Client: The site's most distinctive residue is a phenylalanine, an aromatic ring on a strand of this DUF3617 domain-containing protein from unclassified Betaproteobacteria. The binder is a nanobody, numbered sequentially rather than by an antibody scheme.

Target: MTALLLTASAPVFAVAMQPGEWEFNSTTTSPLFATAQNSVFKYCVTKQDADNPEAWMARQSEKGECKLTPGERTADSMKWKMSCPRTNLHGSGAARLTGPATLEGEMKLAGNFQGHAVQMSTRMSGKRLGPCKS

Starting nanobody: QVQLQESGGGLVQPGGSLRLSCAASGSTSSIILMGWYRQVPGKERELVATIIGGALKFFADSARGRFTISRGNAKNTVYLQMNNLKPEDTAVYYCWSKTIPNLSKDTWGQGTQVTVSS

In silico complex, binder last:
């Protein structure tokens, strides 16, 4: 039993996202930007958010007038599609828990603005800092 | 082919608000993004906020939560609403744009001074 691949193949070290205060670090690159656009921000991930990260991400995407459509999901990973009608951008992303309190993700958006190809790439990492502050 | 003109700068007390405007003229239909940089003397310009296509927005950490960016109805004017201003926000603010087809070329306004002092 202890030699079963199930125990060795259980990368559930990155199980369901833990609620708490998370710090995210992202870098967006594109030919549109003179330099990479870096962002560091904190967010209180509630139990509801952690149980349904696609809904959480959809709410954030709506602020940029983008629609997120969930894709494949496993115990420690998720994929999605994204469409931004006002900017005529579309793309996909993936995120993975890399530990019980860490994650990594990426997203690529591409489109056509008045006949010219446009694309952007984002890489993100996240870490849990502790309980959310009041 | 695109000219940018900033307005709305001035002197404000800490905690106050200002709204910067950037009017674009010339070949404005070719503008793919607009945004704001700021510069403290002796330092490099730093990005404050960017808006792509009127909707997709990016902010520097120092601006997140306090500043908002939007485009006007005709999409030739971009606004930077700055709230809860701090002395560290004192800088010359520059409007900035990129146009098609030459995405390697930036267009800059002449700048508007924002001074936050007690």

Consultant: Every structure and outcome here is a computed prediction, with no binding measurements behind it.

Client: The starting design has no reliable pose, so Gly53 in CDR2 has no assignable contacts. Does G53L make it a weaker binder?

Consultant: No, a stronger one is predicted, and it becomes the current lead. Leu53 rests against target Thr87, Leu89 and Phe113, probably supplying a hydrophobic anchor that glycine cannot.

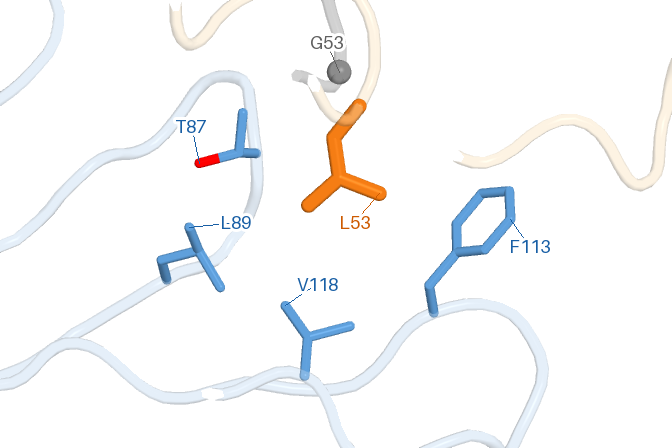
G53L near target Thr87, Leu89 and Phe113, with the old side chain gray, the new orange and target residues blue. The close-ups each come from a single predicted structure, whose polar contacts are dashed; some don't hold up in repeat predictions, and the text doesn't count them.

Client: Beside that leucine, Ile52 contacts target Leu32 and Phe33. Do I52W and L53K hurt binding?

Consultant: Yes, badly in the prediction, so both are dropped. No dependable pose remains. Tryptophan may be too bulky, or lysine's charge may suit the hydrophobic patch poorly.

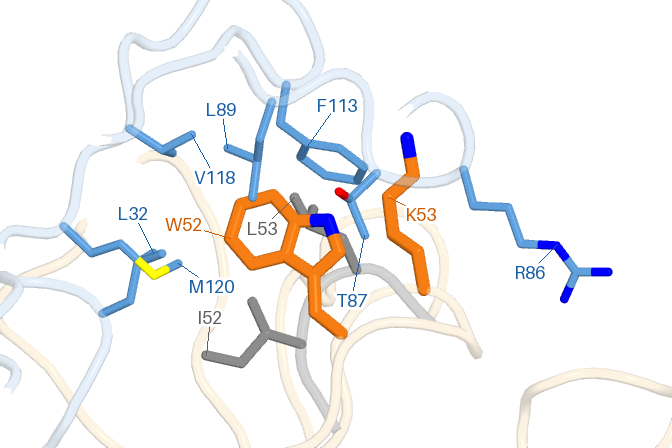
I52W and L53K near target Leu32, Leu89 and Phe113.

Client: Ser30 in CDR1 grazes target Phe113 and Gln114, while Ile100 in CDR3 contacts both and His116. Summarise the consequence of S30P with I100M.

Consultant: Greatly reduced predicted binding; the current lead stays. The pose becomes uncertain. Proline could distort CDR1, or flexible methionine could fit less snugly.

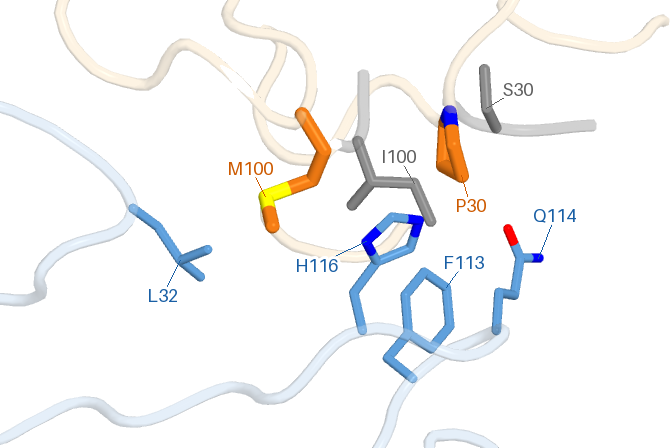
S30P and I100M near target Phe113, Gln114 and His116.

Client: Ile31 in CDR1 brushes target Phe113, and Pro101 in CDR3 brushes target His116. Do I31Y and P101S improve binding, or are they a liability?

Consultant: A predicted liability, so neither stays. The model finds no convincing pose, which such light contacts don't explain.

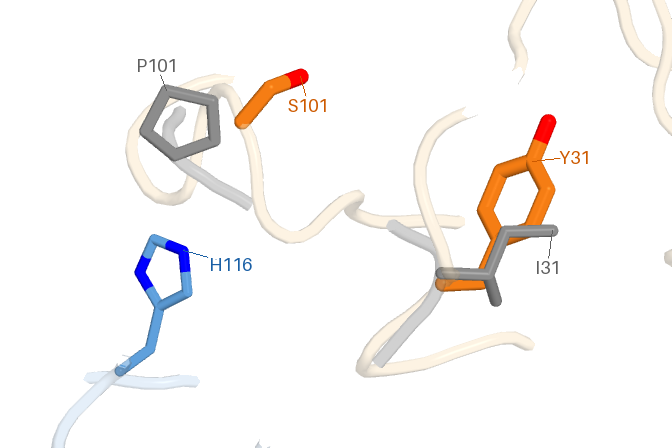
I31Y and P101S near target His116.

Client: The binder's Leu33 in CDR1 skims target Leu32; Phe58 in CDR2 lies against target Thr28 and Met120. Suppose L33F and F58W were present. Would it be a poorer binder?

Consultant: Yes, a much poorer one in the model, and both are discarded. The pose is unresolved. Both edits add bulk, so crowding is plausible at either position.

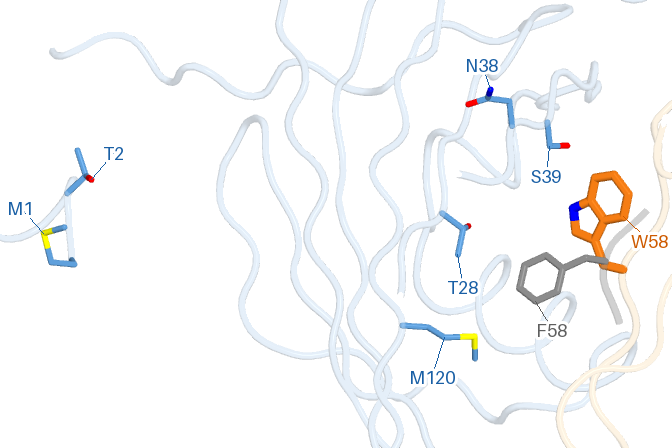
F58W near target Thr28, Ser39 and Met120.

Client: Ser104 in CDR3 has no consistent target contact. Does S104R weaken the binder?

Consultant: No, predicted binding is about unchanged, and serine stays. Arginine also finds no lasting partner, so its charge probably adds little.

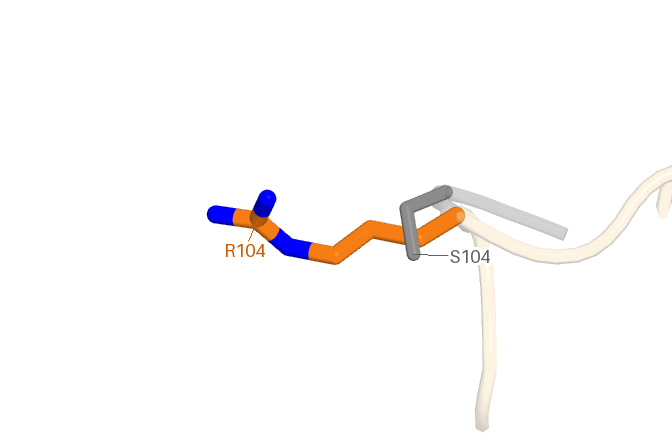
S104R, with no target residue close enough to draw.

Client: In CDR2, Ile52 contacts target Leu32 and Phe33, and Lys57 grazes target Glu65. Do I52V and K57T hurt binding?

Consultant: No, they are predicted to help, and both enter the current lead. Val52 keeps target Phe33, and Thr57 brushes target Ala3. Binder Leu33 and Phe58 now reach target Phe33, and Asp61 meets target Val40, though Ala55 leaves target Arg86. Smaller side chains may let the surfaces settle together.

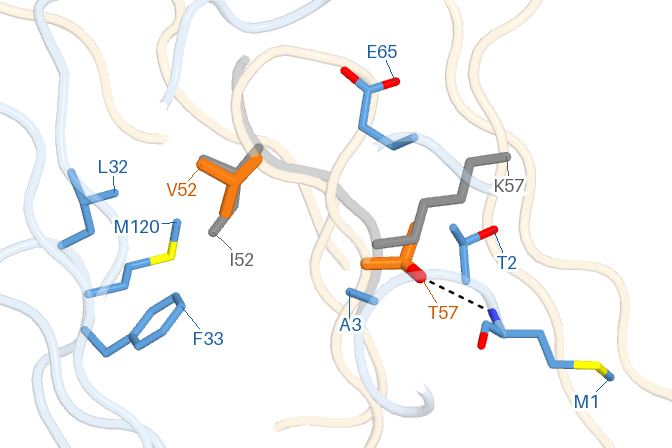
I52V and K57T near target Ala3, Leu32, Phe33 and Glu65.

Client: Ile100 sits against target Phe113, Gln114 and His116. What is the consequence of I100V?

Consultant: Essentially unaltered predicted binding, so it isn't adopted. Valine reaches the same residues, suggesting isoleucine's extra carbon is dispensable.

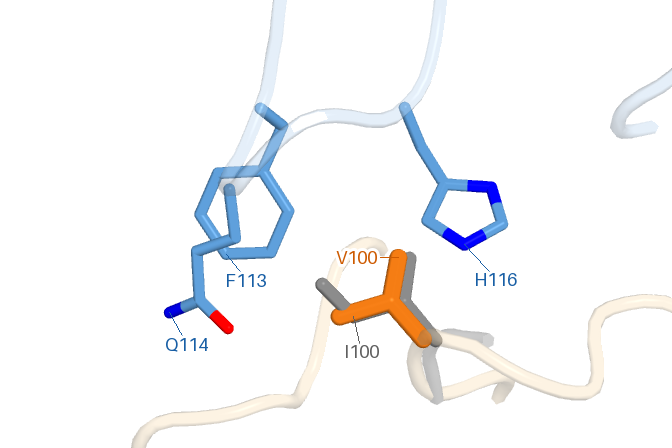
I100V near target Phe113, Gln114 and His116.

Client: In CDR1, binder Ile32 contacts target Leu32 and Phe113, and binder Leu33 contacts target Phe33. Are I32V and L33V an improvement or a liability?

Consultant: A predicted improvement, and both carry forward. Val32 keeps its partners, while Val33 shifts to target Leu32. Trp96 gains target Phe33, and Asp61 hydrogen-bonds to target Ser39. Ala55 trades target Glu65 for Arg86, and Leu56 loses target Leu89. Trimming CDR1 may permit closer seating, though neither edit is isolated.

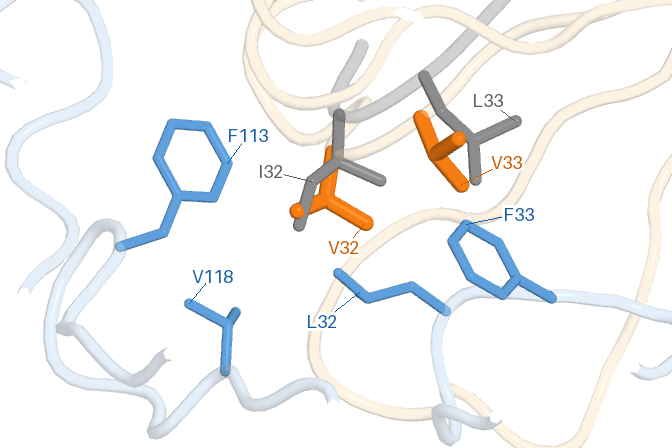
I32V and L33V near target Leu32, Phe33 and Phe113.

Client: In CDR2, Gly54 grazes target Arg86, and Thr57 now has no regular partner. With G54S and T57I, would the binder be poorer?

Consultant: Yes, poorer by prediction, so the current lead stands. Neither new residue holds a contact, and Leu56 loses target Glu65. The loop may need glycine's flexibility, but the isoleucine could also be responsible.

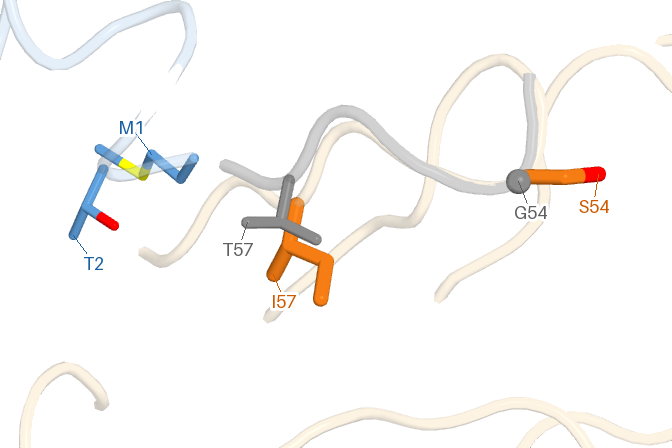
G54S and T57I near target Met1 and Thr2.

Client: Leu56 in CDR2 contacts target Glu65 and Met120. Does L56M make a weaker binder?

Consultant: No, modelled binding is about the same, and leucine stays. Methionine adds target Cys84, Leu89 and Leu109, and Phe58 gains target Ala8. Its flexibility may offset the wider reach.

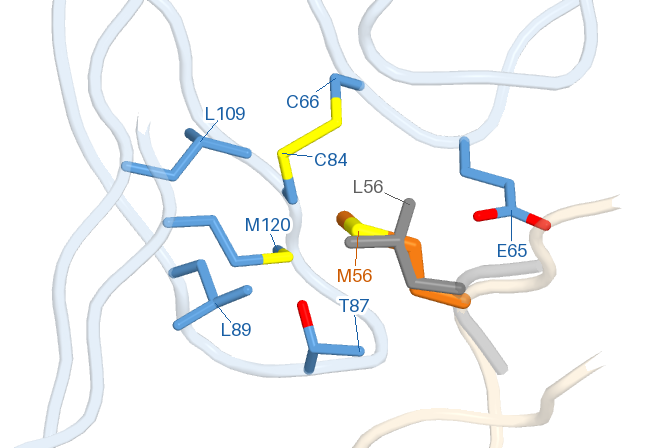
L56M near target Glu65, Cys84, Leu89, Leu109 and Met120.

Client: Ile100 contacts target Phe113, Gln114 and His116, and Pro101 also leans on His116. Do I100V and P101T hurt binding?

Consultant: No, the prediction says they help, and both join the current lead. Val100 keeps target Phe113 and His116, which Thr101 only skims. Lys98 exchanges packing on target Phe33 for a hydrogen bond to target Pro31's backbone, while Leu103 loses target Pro31 and Leu32. Since I100V was neutral on an earlier lead, threonine may be letting CDR3 adjust, although serine there fared worse alongside I31Y.

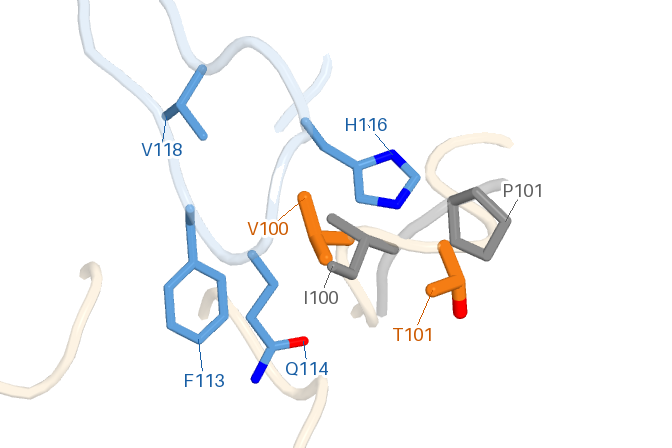
I100V and P101T near target Phe113, Gln114 and His116.

Client: Leu56 contacts target Glu65 and Met120; Asn102 in CDR3 has no persistent contact. Summarise the effect of L56M with N102D.

Consultant: Practically unaltered predicted binding; neither is kept. Met56 moves to target Cys84, Leu89 and Leu109, and Asp102 stays unpartnered. Leu103 regains target Leu32, but Val52 loses it and Lys98 loses its backbone bond, so the changes may cancel.

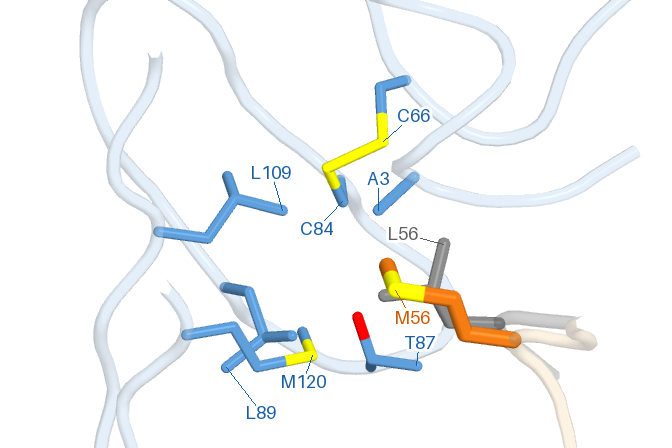
L56M near target Cys84, Leu89 and Leu109.

Client: Asp106 in CDR3 lightly touches target Ala34. Does D106A improve binding, or is it a liability?

Consultant: It improves predicted binding and enters the current lead. Alanine holds no contact itself, but framework Tyr37 gains target Ala34, Lys98 hydrogen-bonds to target Phe33's backbone, and Leu103 regains target Pro31. Val52 loses target Phe33. Removing the charge may ease the approach to this nonpolar loop, or free Lys98 to bond.

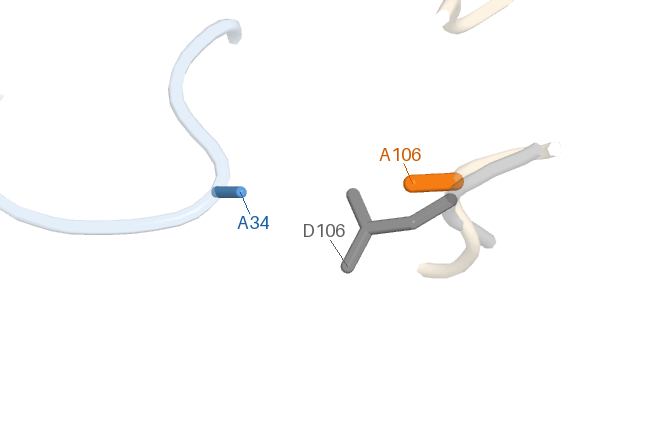
D106A near target Ala34.

Client: Phe59 in CDR2 makes no stable target contact. Suppose F59S were present. Would the binder be poorer?

Consultant: Yes, a poorer one is expected, so phenylalanine stays. Serine has no partner either. Val52 regains target Phe33, but Tyr37 loses target Ala34 and its bond to Thr35's backbone, and Lys98 loses its bond to Phe33's. The ring may support the nanobody's own structure.

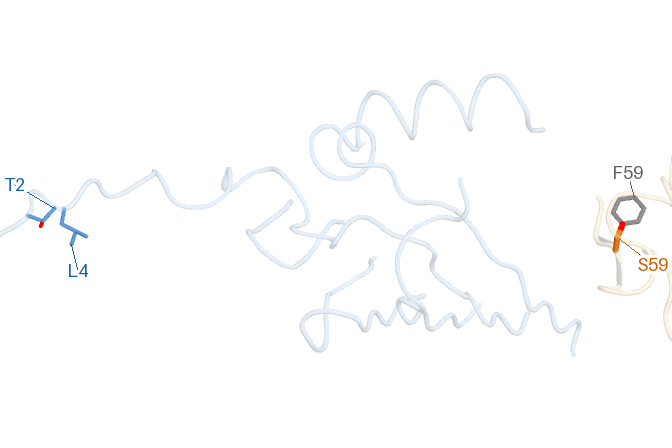
F59S near target Thr2 and Leu4.

Client: In CDR1, Ser29 hydrogen-bonds through backbone to target Gln114, and Val32 contacts target Leu32 and Phe113. Do S29W and V32S weaken the binder?

Consultant: Yes, it is predicted to be weaker, and both are dropped. Trp29 packs against target Gln114 without the bond, and Ser32 keeps only target Phe113. Val52 swaps target Leu32 for Phe33, while Leu56 gains target Glu65 and Trp96 gains target Ala34. These gains probably cannot replace the hydrogen bond or the cover over target Leu32.

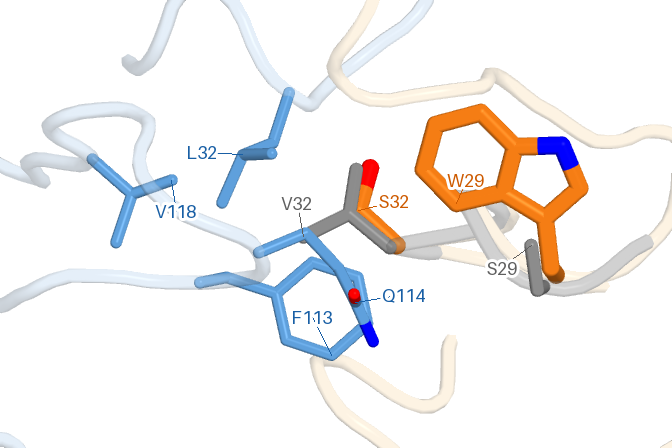
S29W and V32S near target Leu32, Phe113 and Gln114.

Client: Which design is best overall?

Consultant: The one carrying I32V, L33V, I52V, G53L, K57T, I100V, P101T and D106A, with a confident modelled interface and far better predicted binding than the start.

Final nanobody: QVQLQESGGGLVQPGGSLRLSCAASGSTSSIVVMGWYRQVPGKERELVATIVLGALTFFADSARGRFTISRGNAKNTVYLQMNNLKPEDTAVYYCWSKTVTNLSKATWGQGTQVTVSS

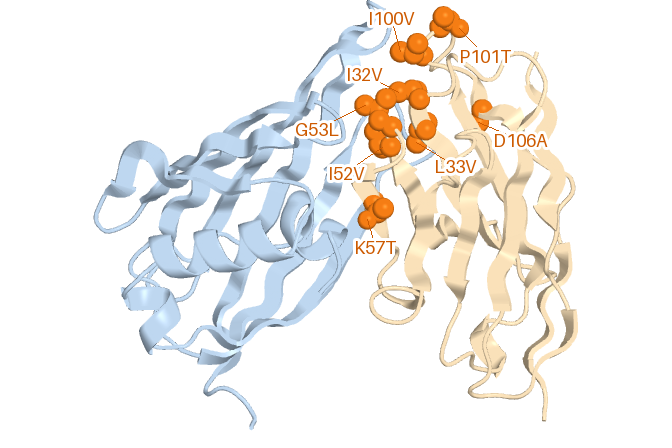
The final complex, target pale blue and binder pale orange, with side chains that differ from the start as orange spheres.

Client: What does this target want from a binder?

Consultant: The predictions favor compact hydrophobic side chains around target Leu32 and Phe113: valines at binder positions 32, 33, 52 and 100, and leucine at 53. Binder Phe58 and Trp96 provide aromatic packing on target Phe33, while leucine or methionine suits position 56.

Hydrogen bonds surround that core: binder Ser29 to target Gln114, Tyr37 to Thr35, Thr50 to Gln37, Asp61 and Arg64 to Ser39, and Lys98 to the backbone of Pro31 and Phe33.

The predictions also favor keeping binder Phe59 and choosing alanine over aspartate at 106. They argue against extra bulk at 33, 52 or 58, charge at 53, and serine at 32 or 54, though each of those warnings comes from paired edits.